The starting design is a nanobody that lies across a largely hydrophobic set of strands on its target, an ABM domain-containing protein from Actinomycetes. Every structure and outcome described here is a computational prediction, and none comes from an assay.

Target sequence: MTFAVVSVHSPRAEHRDAVLDSMQRYSGVARSQPGLVWTGVVDDAGGRFVGIAVWENEDAARRAAPALMAEVGDDPFTTWDEHPIDSLRGLLR

Starting nanobody: QVQLQESGGGLVQPGGSLRLSCAASGSIESFIVLGWYRQDPGKGRELVALILGERLTFYAGSVKGRFTISRDNAKNTVYLEMSSLKPEDTAVYYCNAARLAGRGGNEEFWGQGTQVTVSS

Backbone model:
């Protein structure tokens, strides 16, 4: 059963480009990982970005995590974002 | 090989409405991701509306409340209902779909695009 990972960023105005760059780097790594079905970024209302990755199953998402965190895990999101990143993870029906 | 064909674009006045259709040459039940992008000449594509699975929808903030994406599995068609149209909605609209291809792979398909022009 496919597995979705959704992350909501609330970038401070002066850091919007940095957050978007981080999300694009994340997406690039995700596309190279076994089991990725699709990834994209929605420019939501209120200046938020919604990042979405769809995996073939939860194990594929879990296996990709080290490479994804190696790419963006040290990014200073607490400085860049107004709020902690909101995450939603789950099975798609 | 699935083909996607958009239709329903055209010229409309500000405040008007249009319904875009994206007809698939085969079943869309297997598609996990269905979406609409739009693009102005010389610019990158913007993700406008998205369905994940059967019902989970996302919209760009610029269209939220005015556009509605839906899927009709019986007709193998994805729709974009557009209302309260503005000149800044002028773009080529593209249908996009993705599914599992087995063995950890995926398949992604794009339509040819349909022009929407909102003239003042």
């Amino acid at each position: 059963m496919t597995f979705a990972v959704v992350s909501v960023h609330s970038p401070r105005a002066e850091h919007r480009d940095a957050v978007l760059d981080s999300m694009q780097r994340y997406s690039g790594v995700a596309r190279s990982q076994p089991g990725l079905v699709w990834t994209g970024v929605v420019d939501d209302a209120g200046g938020r970005f919604v990042g979405i990755a769809v995996w073939e199953n939860e194990d594929a998402a879990r296996r990709a995590a080290p490479a994804l965190m190696a790419e963006v895990g040290d990014d200073p999101f607490t400085t860049w974002d107004e709020h902690p990143i909101d995450s939603l993870r789950g099975l798609l029906r | 090989q699935v083909q996607l064909q958009e239709s329903g674009g055209g010229l409309v006045q500000p405040g008007g409405s249009l319904r875009l259709s994206c007809a698939a040459s085969g079943s869309i039940e297997s598609f996990i991701v269905l979406g609409w992008y739009r693009q102005d000449p010389g610019k990158g594509r913007e993700l406008v509306a998205l369905i994940l699975g059967e019902r989970l929808t996302f919209y760009a903030g610029s269209v939220k409340g005015r556009f509605t994406i839906s899927r009709d599995n019986a007709k193998n068609t994805v729709y974009l209902e557009m209302s309260s149209l503005k000149p800044e909605d002028t773009a080529v609209y593209y249908c996009n779909a993705a599914r599992l291809a087995g063995r950890g792979g995926n398949e992604e398909f794009w339509g040819q695009g349909t022009q929407v022009t909102v003239s003042s």

Residues are numbered sequentially along each chain, without an antibody scheme. The target's Trp38 is surrounded by the binder's Val33, Leu47, Leu50 and Ala98 and is hydrogen-bonded to binder Asn96. In CDR2, Phe58 rests on target Val6, Val50 and Ile52, while Leu52 covers target Val54 and Leu92. The framework adds a backbone hydrogen bond from Gly61 to target Asp43 and a salt bridge from Lys64 to target Asp44. CDR3 runs alongside target Gly35, Val37 and Glu56. Each mutant is built on the best design so far, called the template, and all replacements are in the binder.

The first mutant changes glutamate 54 to aspartate, arginine 55 to aspartate and asparagine 106 to arginine, and is predicted to stabilize the complex. In CDR2, Glu54 only grazes target Arg93, whereas Asp54 pairs with it backbone to backbone. Neither residue at position 55 has a lasting contact. In CDR3, Asn106 lies against target Val37 and bonds to its backbone. The longer Arg106 still covers Val37, extends over target Leu36 and Arg31, and bonds to the backbone of Arg31. These gains plausibly outweigh binder Leu100 leaving target Thr2, though no single replacement can take the credit. All three enter the template.

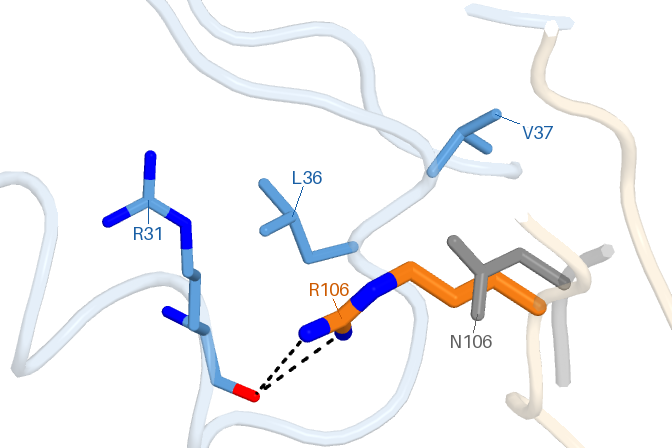
Asparagine 106 to arginine, with the old side chain in gray, the new one in orange, and target Arg31, Leu36 and Val37 in blue. The close-ups each come from a single predicted structure, whose polar contacts are dashed; the discussion ignores those that don't recur across predictions.

Combining valine 33 to arginine, glycine 104 to aspartate and glutamate 108 to glutamine is predicted to be very damaging. The mutant cannot be placed reliably on the target, so only the old contacts offer clues. Val33 sits against target Trp38, Gly104 bonds to the backbone of target Gly35, and Glu108 just brushes Trp38. A long, charged side chain in Val33's hydrophobic site is one suspect, but the effects cannot be separated. The template stands.

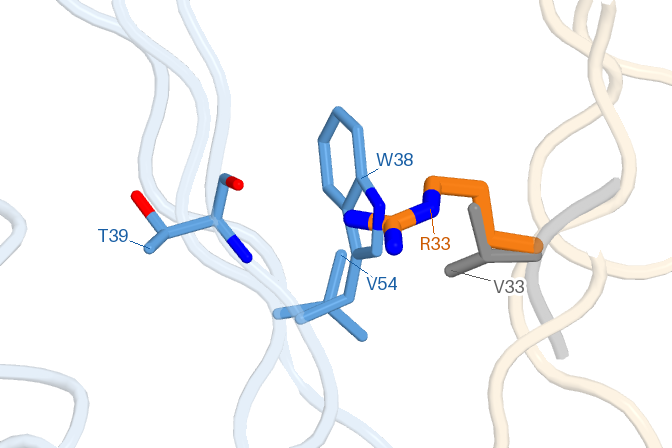
Valine 33 to arginine, overlaid on the template's pose, with target Trp38, Thr39 and Val54.

Glutamate 108 to arginine, on its own, is predicted to be harmful and is dropped. Either side chain only skims target Trp38. Elsewhere, binder Val33 gains contact with target Val54, but binder Leu47 leaves target Trp38 and Val42, and Asn96 loses its hydrogen bond. The charge reversal may act indirectly, by shifting how the nanobody sits.

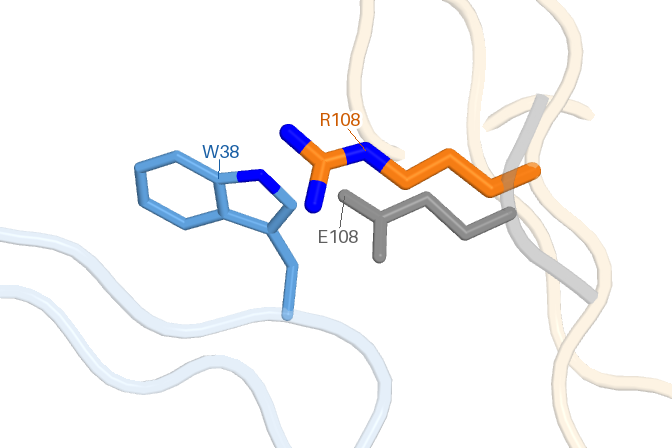
Glutamate 108 to arginine, beside target Trp38.

Changing arginine 103 to proline is predicted to be advantageous, and it joins the template. Arg103 has no settled partner, and Pro103 makes only glancing contact with target Glu56, so the contacts explain little. Proline restricts the backbone and may hold CDR3 in a shape that suits the target.

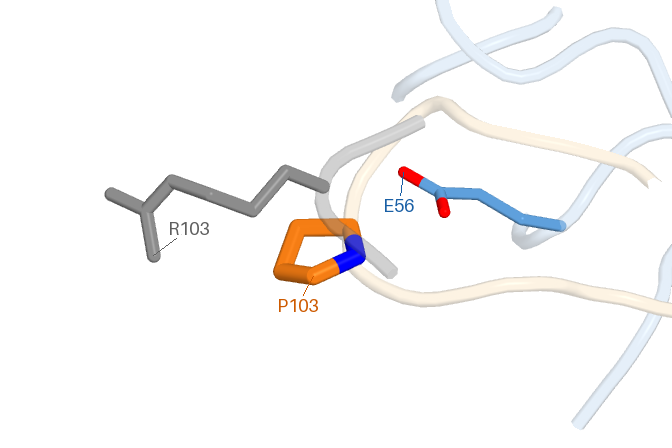
Arginine 103 to proline, near target Glu56.

Leucine 56 to methionine, in CDR2, is predicted to destabilize the complex. Both residues lie at the fringe of target Leu92, and no change in contacts accounts for the difference. Leucine stays.

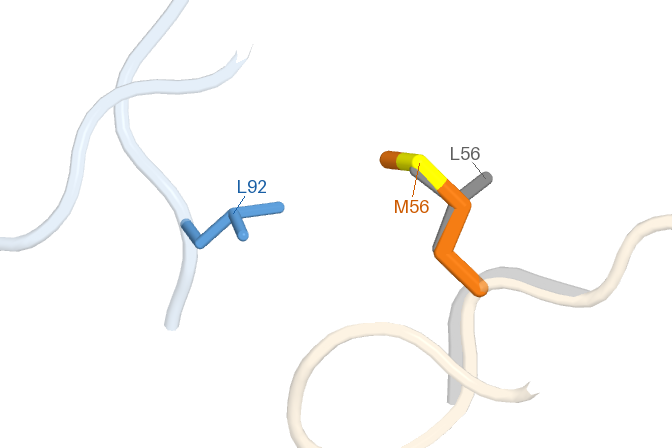
Leucine 56 to methionine, with target Leu92.

With glycine 104 to arginine, the predicted effect is severely harmful, and glycine is retained. The backbone of Gly104 hydrogen-bonds to target Gly35 and Glu56. Arg104 gives up these bonds and leans on target Pro34, while binder Arg106 stops packing against target Arg31. The loop probably needs glycine's small size or backbone freedom here.

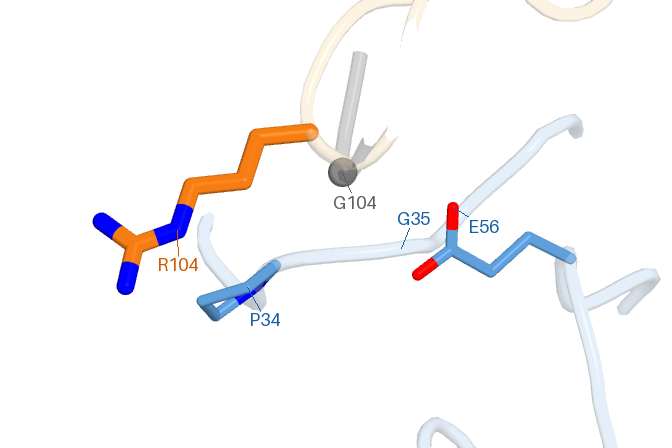
Glycine 104 to arginine, with target Pro34, Gly35 and Glu56.

Isoleucine 32 to alanine, in CDR1, is predicted to be helpful and is carried forward. Alanine reaches target Thr2 just as isoleucine does, so the extra bulk seems unnecessary. Binder Leu100 now settles against target Gly35, while binder Leu47 and Asn96 lose their contacts with target Trp38, and Gly104 loses its backbone bond to Gly35. That exchange does not obviously explain the gain, but it suggests that those particular contacts are dispensable.

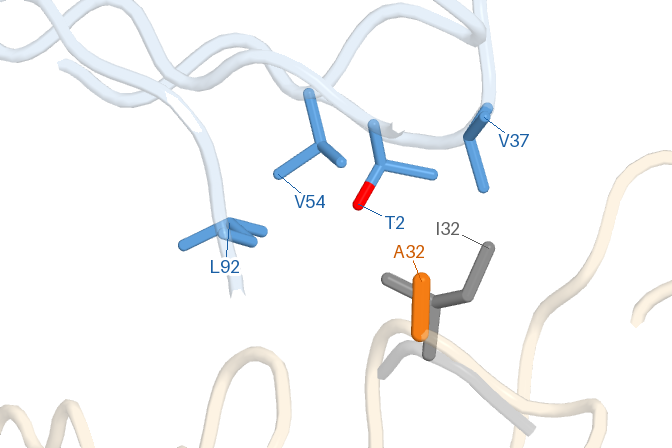
Isoleucine 32 to alanine, with target Thr2, Val37, Val54 and Leu92.

The next mutant carries valine 33 to arginine, aspartate 54 to tyrosine and arginine 106 to methionine, and is predicted to destabilize the complex greatly. No trustworthy binding geometry emerges, and the template is unchanged. All three original residues engage the target: Val33 at Trp38 and Val54, Asp54 at Arg93, and Arg106 at Arg31, Leu36 and Val37. Both mutants containing Arg33 fail to find a clear placement, which casts suspicion on it without isolating it.

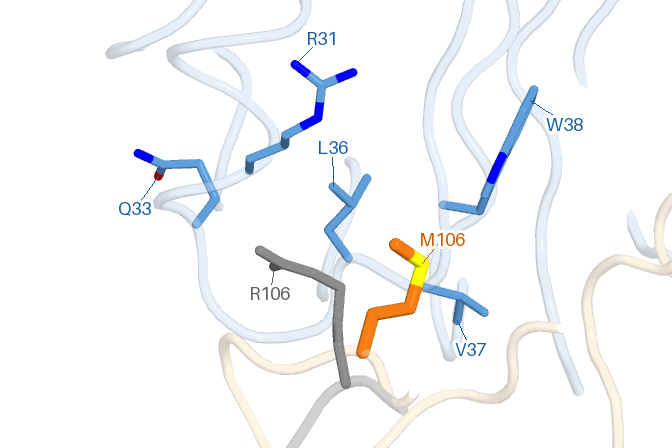
Arginine 106 to methionine, overlaid on the template's pose, with target Arg31, Gln33, Leu36, Val37 and Trp38.

Aspartate 55 to leucine is predicted to be highly damaging, so aspartate remains. Neither residue holds a contact with the target, but the neighbouring binder Asp54 stops packing against target Arg93. Aspartate may support the local turn, or its negative charge may favor the approach of Arg93, and leucine would offer neither benefit.

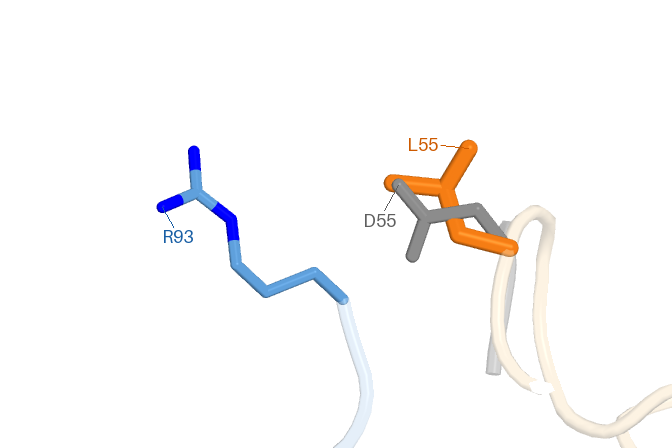
Aspartate 55 to leucine, with target Arg93.

Leucine 100 to phenylalanine is predicted to be tolerated, with no real gain. The ring keeps leucine's contacts with target Gly35 and Glu56 and adds target Val37. There appears to be room for a larger hydrophobic group but little reward for filling it, and the template keeps leucine.

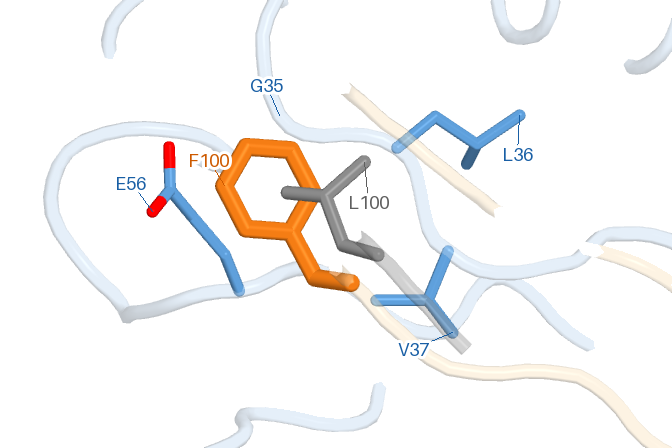
Leucine 100 to phenylalanine, with target Gly35, Leu36, Val37 and Glu56.

Together, leucine 50 to isoleucine, phenylalanine 58 to serine and tyrosine 59 to proline are predicted to be very harmful, and none is kept. In the template, Leu50 meets target Trp38, Phe58 covers target Val6, Val50 and Ile52, and Tyr59 lightly touches target Val42 and Asp44. The mutant docks differently, with none of the new residues steadily engaged. Serine cannot cover a hydrophobic patch as a ring does, and proline may distort the strand, but their shares of the damage are unknown.

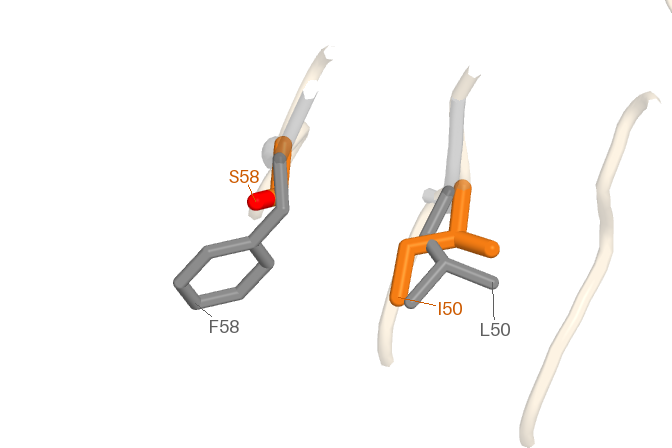
Phenylalanine 58 to serine and leucine 50 to isoleucine, with the old binder overlaid on the new pose and no target residue close enough to draw.

For alanine 32 to tryptophan, aspartate 54 to glutamine and aspartate 55 to tyrosine, the prediction is strong destabilization, and the template stands. The mutant has no dependable position on the target. Tryptophan may crowd the site where Ala32 meets target Thr2, and the other replacements remove both negative charges from the loop that binds target Arg93. Either could contribute.

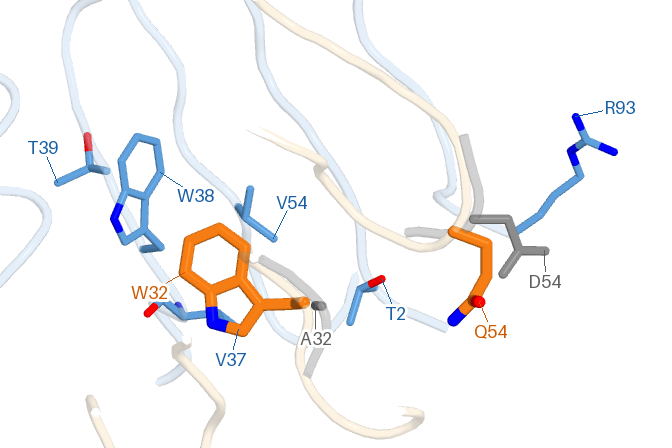
Alanine 32 to tryptophan and aspartate 54 to glutamine, overlaid on the template's pose, with target residues including Thr2, Trp38 and Arg93.

Tyrosine 59 to phenylalanine is predicted to be harmless but no improvement, so tyrosine stays. Both rings make the same marginal contact with target Val42 and Asp44, and the hydroxyl appears to contribute little.

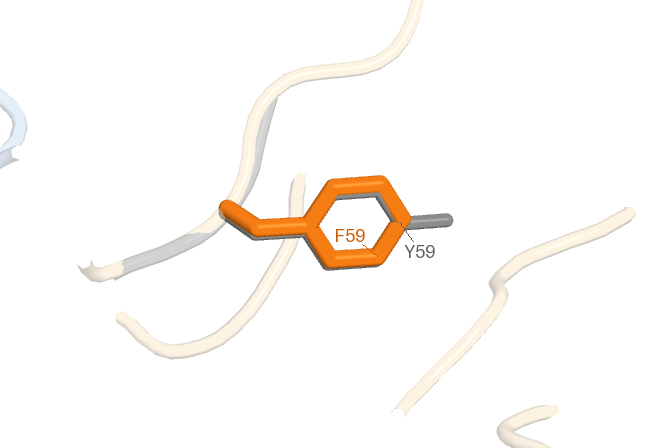
Tyrosine 59 to phenylalanine, with no target residue close enough to draw.

Tyrosine 59 to lysine is predicted to be severely damaging and is discarded. Lysine brushes target Val42 and Asp44 just as tyrosine does, so the interface contacts give no explanation. Since phenylalanine is tolerated, the aromatic ring probably matters within the nanobody, perhaps by bracing the strand that presents Phe58.

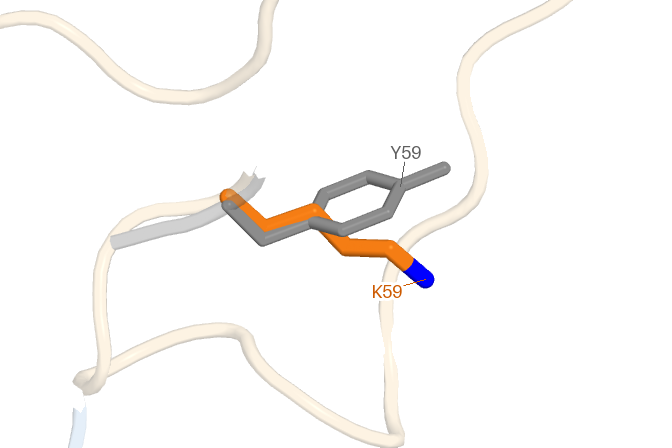
Tyrosine 59 to lysine, with no target residue within drawing range.

Changing phenylalanine 58 to tryptophan is predicted to destabilize the complex sharply, and phenylalanine is kept. Tryptophan covers the same target Val6, Val50 and Ile52, but other contacts rearrange. Binder Leu47 and Asn96 return to target Trp38 and Gly104 bonds to target Glu56, while Leu100 and Arg106 lose their packing against target Gly35 and Arg31, respectively. The larger ring may nudge the nanobody into a poorer fit for CDR3.

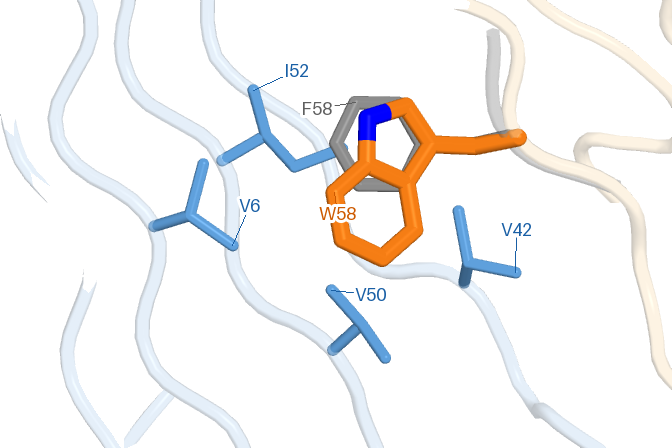
Phenylalanine 58 to tryptophan, with target Val6, Val42, Val50 and Ile52.

Arginine 106 to histidine is predicted to be very harmful, so arginine remains. Histidine still touches target Val37 and bonds to the backbone of target Leu36, but it no longer reaches target Arg31. Binder Leu100 also leaves target Gly35. Renewed contacts from binder Leu47 and Asn96 to target Trp38, and from Gly104 to target Glu56, do not compensate. Arginine's reach, and perhaps its charge, seems to be what this site rewards.

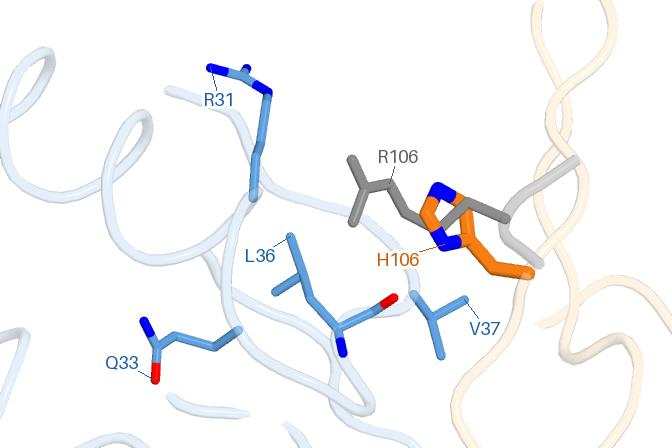
Arginine 106 to histidine, with target Arg31, Gln33, Leu36 and Val37.

The best design overall differs from the start by Ala32, Asp54, Asp55, Pro103 and Arg106. It is predicted to bind far better than the starting nanobody, and its interface is modelled with confidence.

Final nanobody: QVQLQESGGGLVQPGGSLRLSCAASGSIESFAVLGWYRQDPGKGRELVALILGDDLTFYAGSVKGRFTISRDNAKNTVYLEMSSLKPEDTAVYYCNAARLAGPGGREEFWGQGTQVTVSS

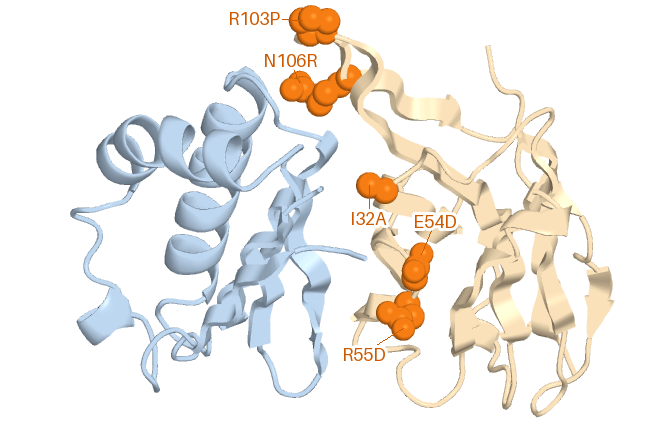
The whole final complex, with the target in pale blue, the binder in pale orange, and the side chains that differ from the start as orange spheres.

Against this target, the predictions favor a closely fitted hydrophobic centre: compact side chains at binder positions 33, 50 and 98 around target Trp38, Leu47 on target Val42, Leu52 over target Val54 and Leu92, and Phe58 on target Val6, Val50 and Ile52. Polar contacts secure the edges. Binder Gly61 and Lys64 meet target Asp43 and Asp44, the loop carrying Asp54 and Asp55 faces target Arg93, and the long Arg106 stretches to the backbone of target Arg31.

In supporting roles on the binder, the predictions favor a small residue at 32, leucine over methionine at 56, an aromatic ring at 59, proline at 103 and glycine at 104, while position 100 accepts leucine or phenylalanine. They disfavor leucine at 55, tryptophan at 58, lysine at 59, arginine at 104 or 108, and histidine at 106. Arginine at 33 is also suspect, although it appears only alongside other replacements.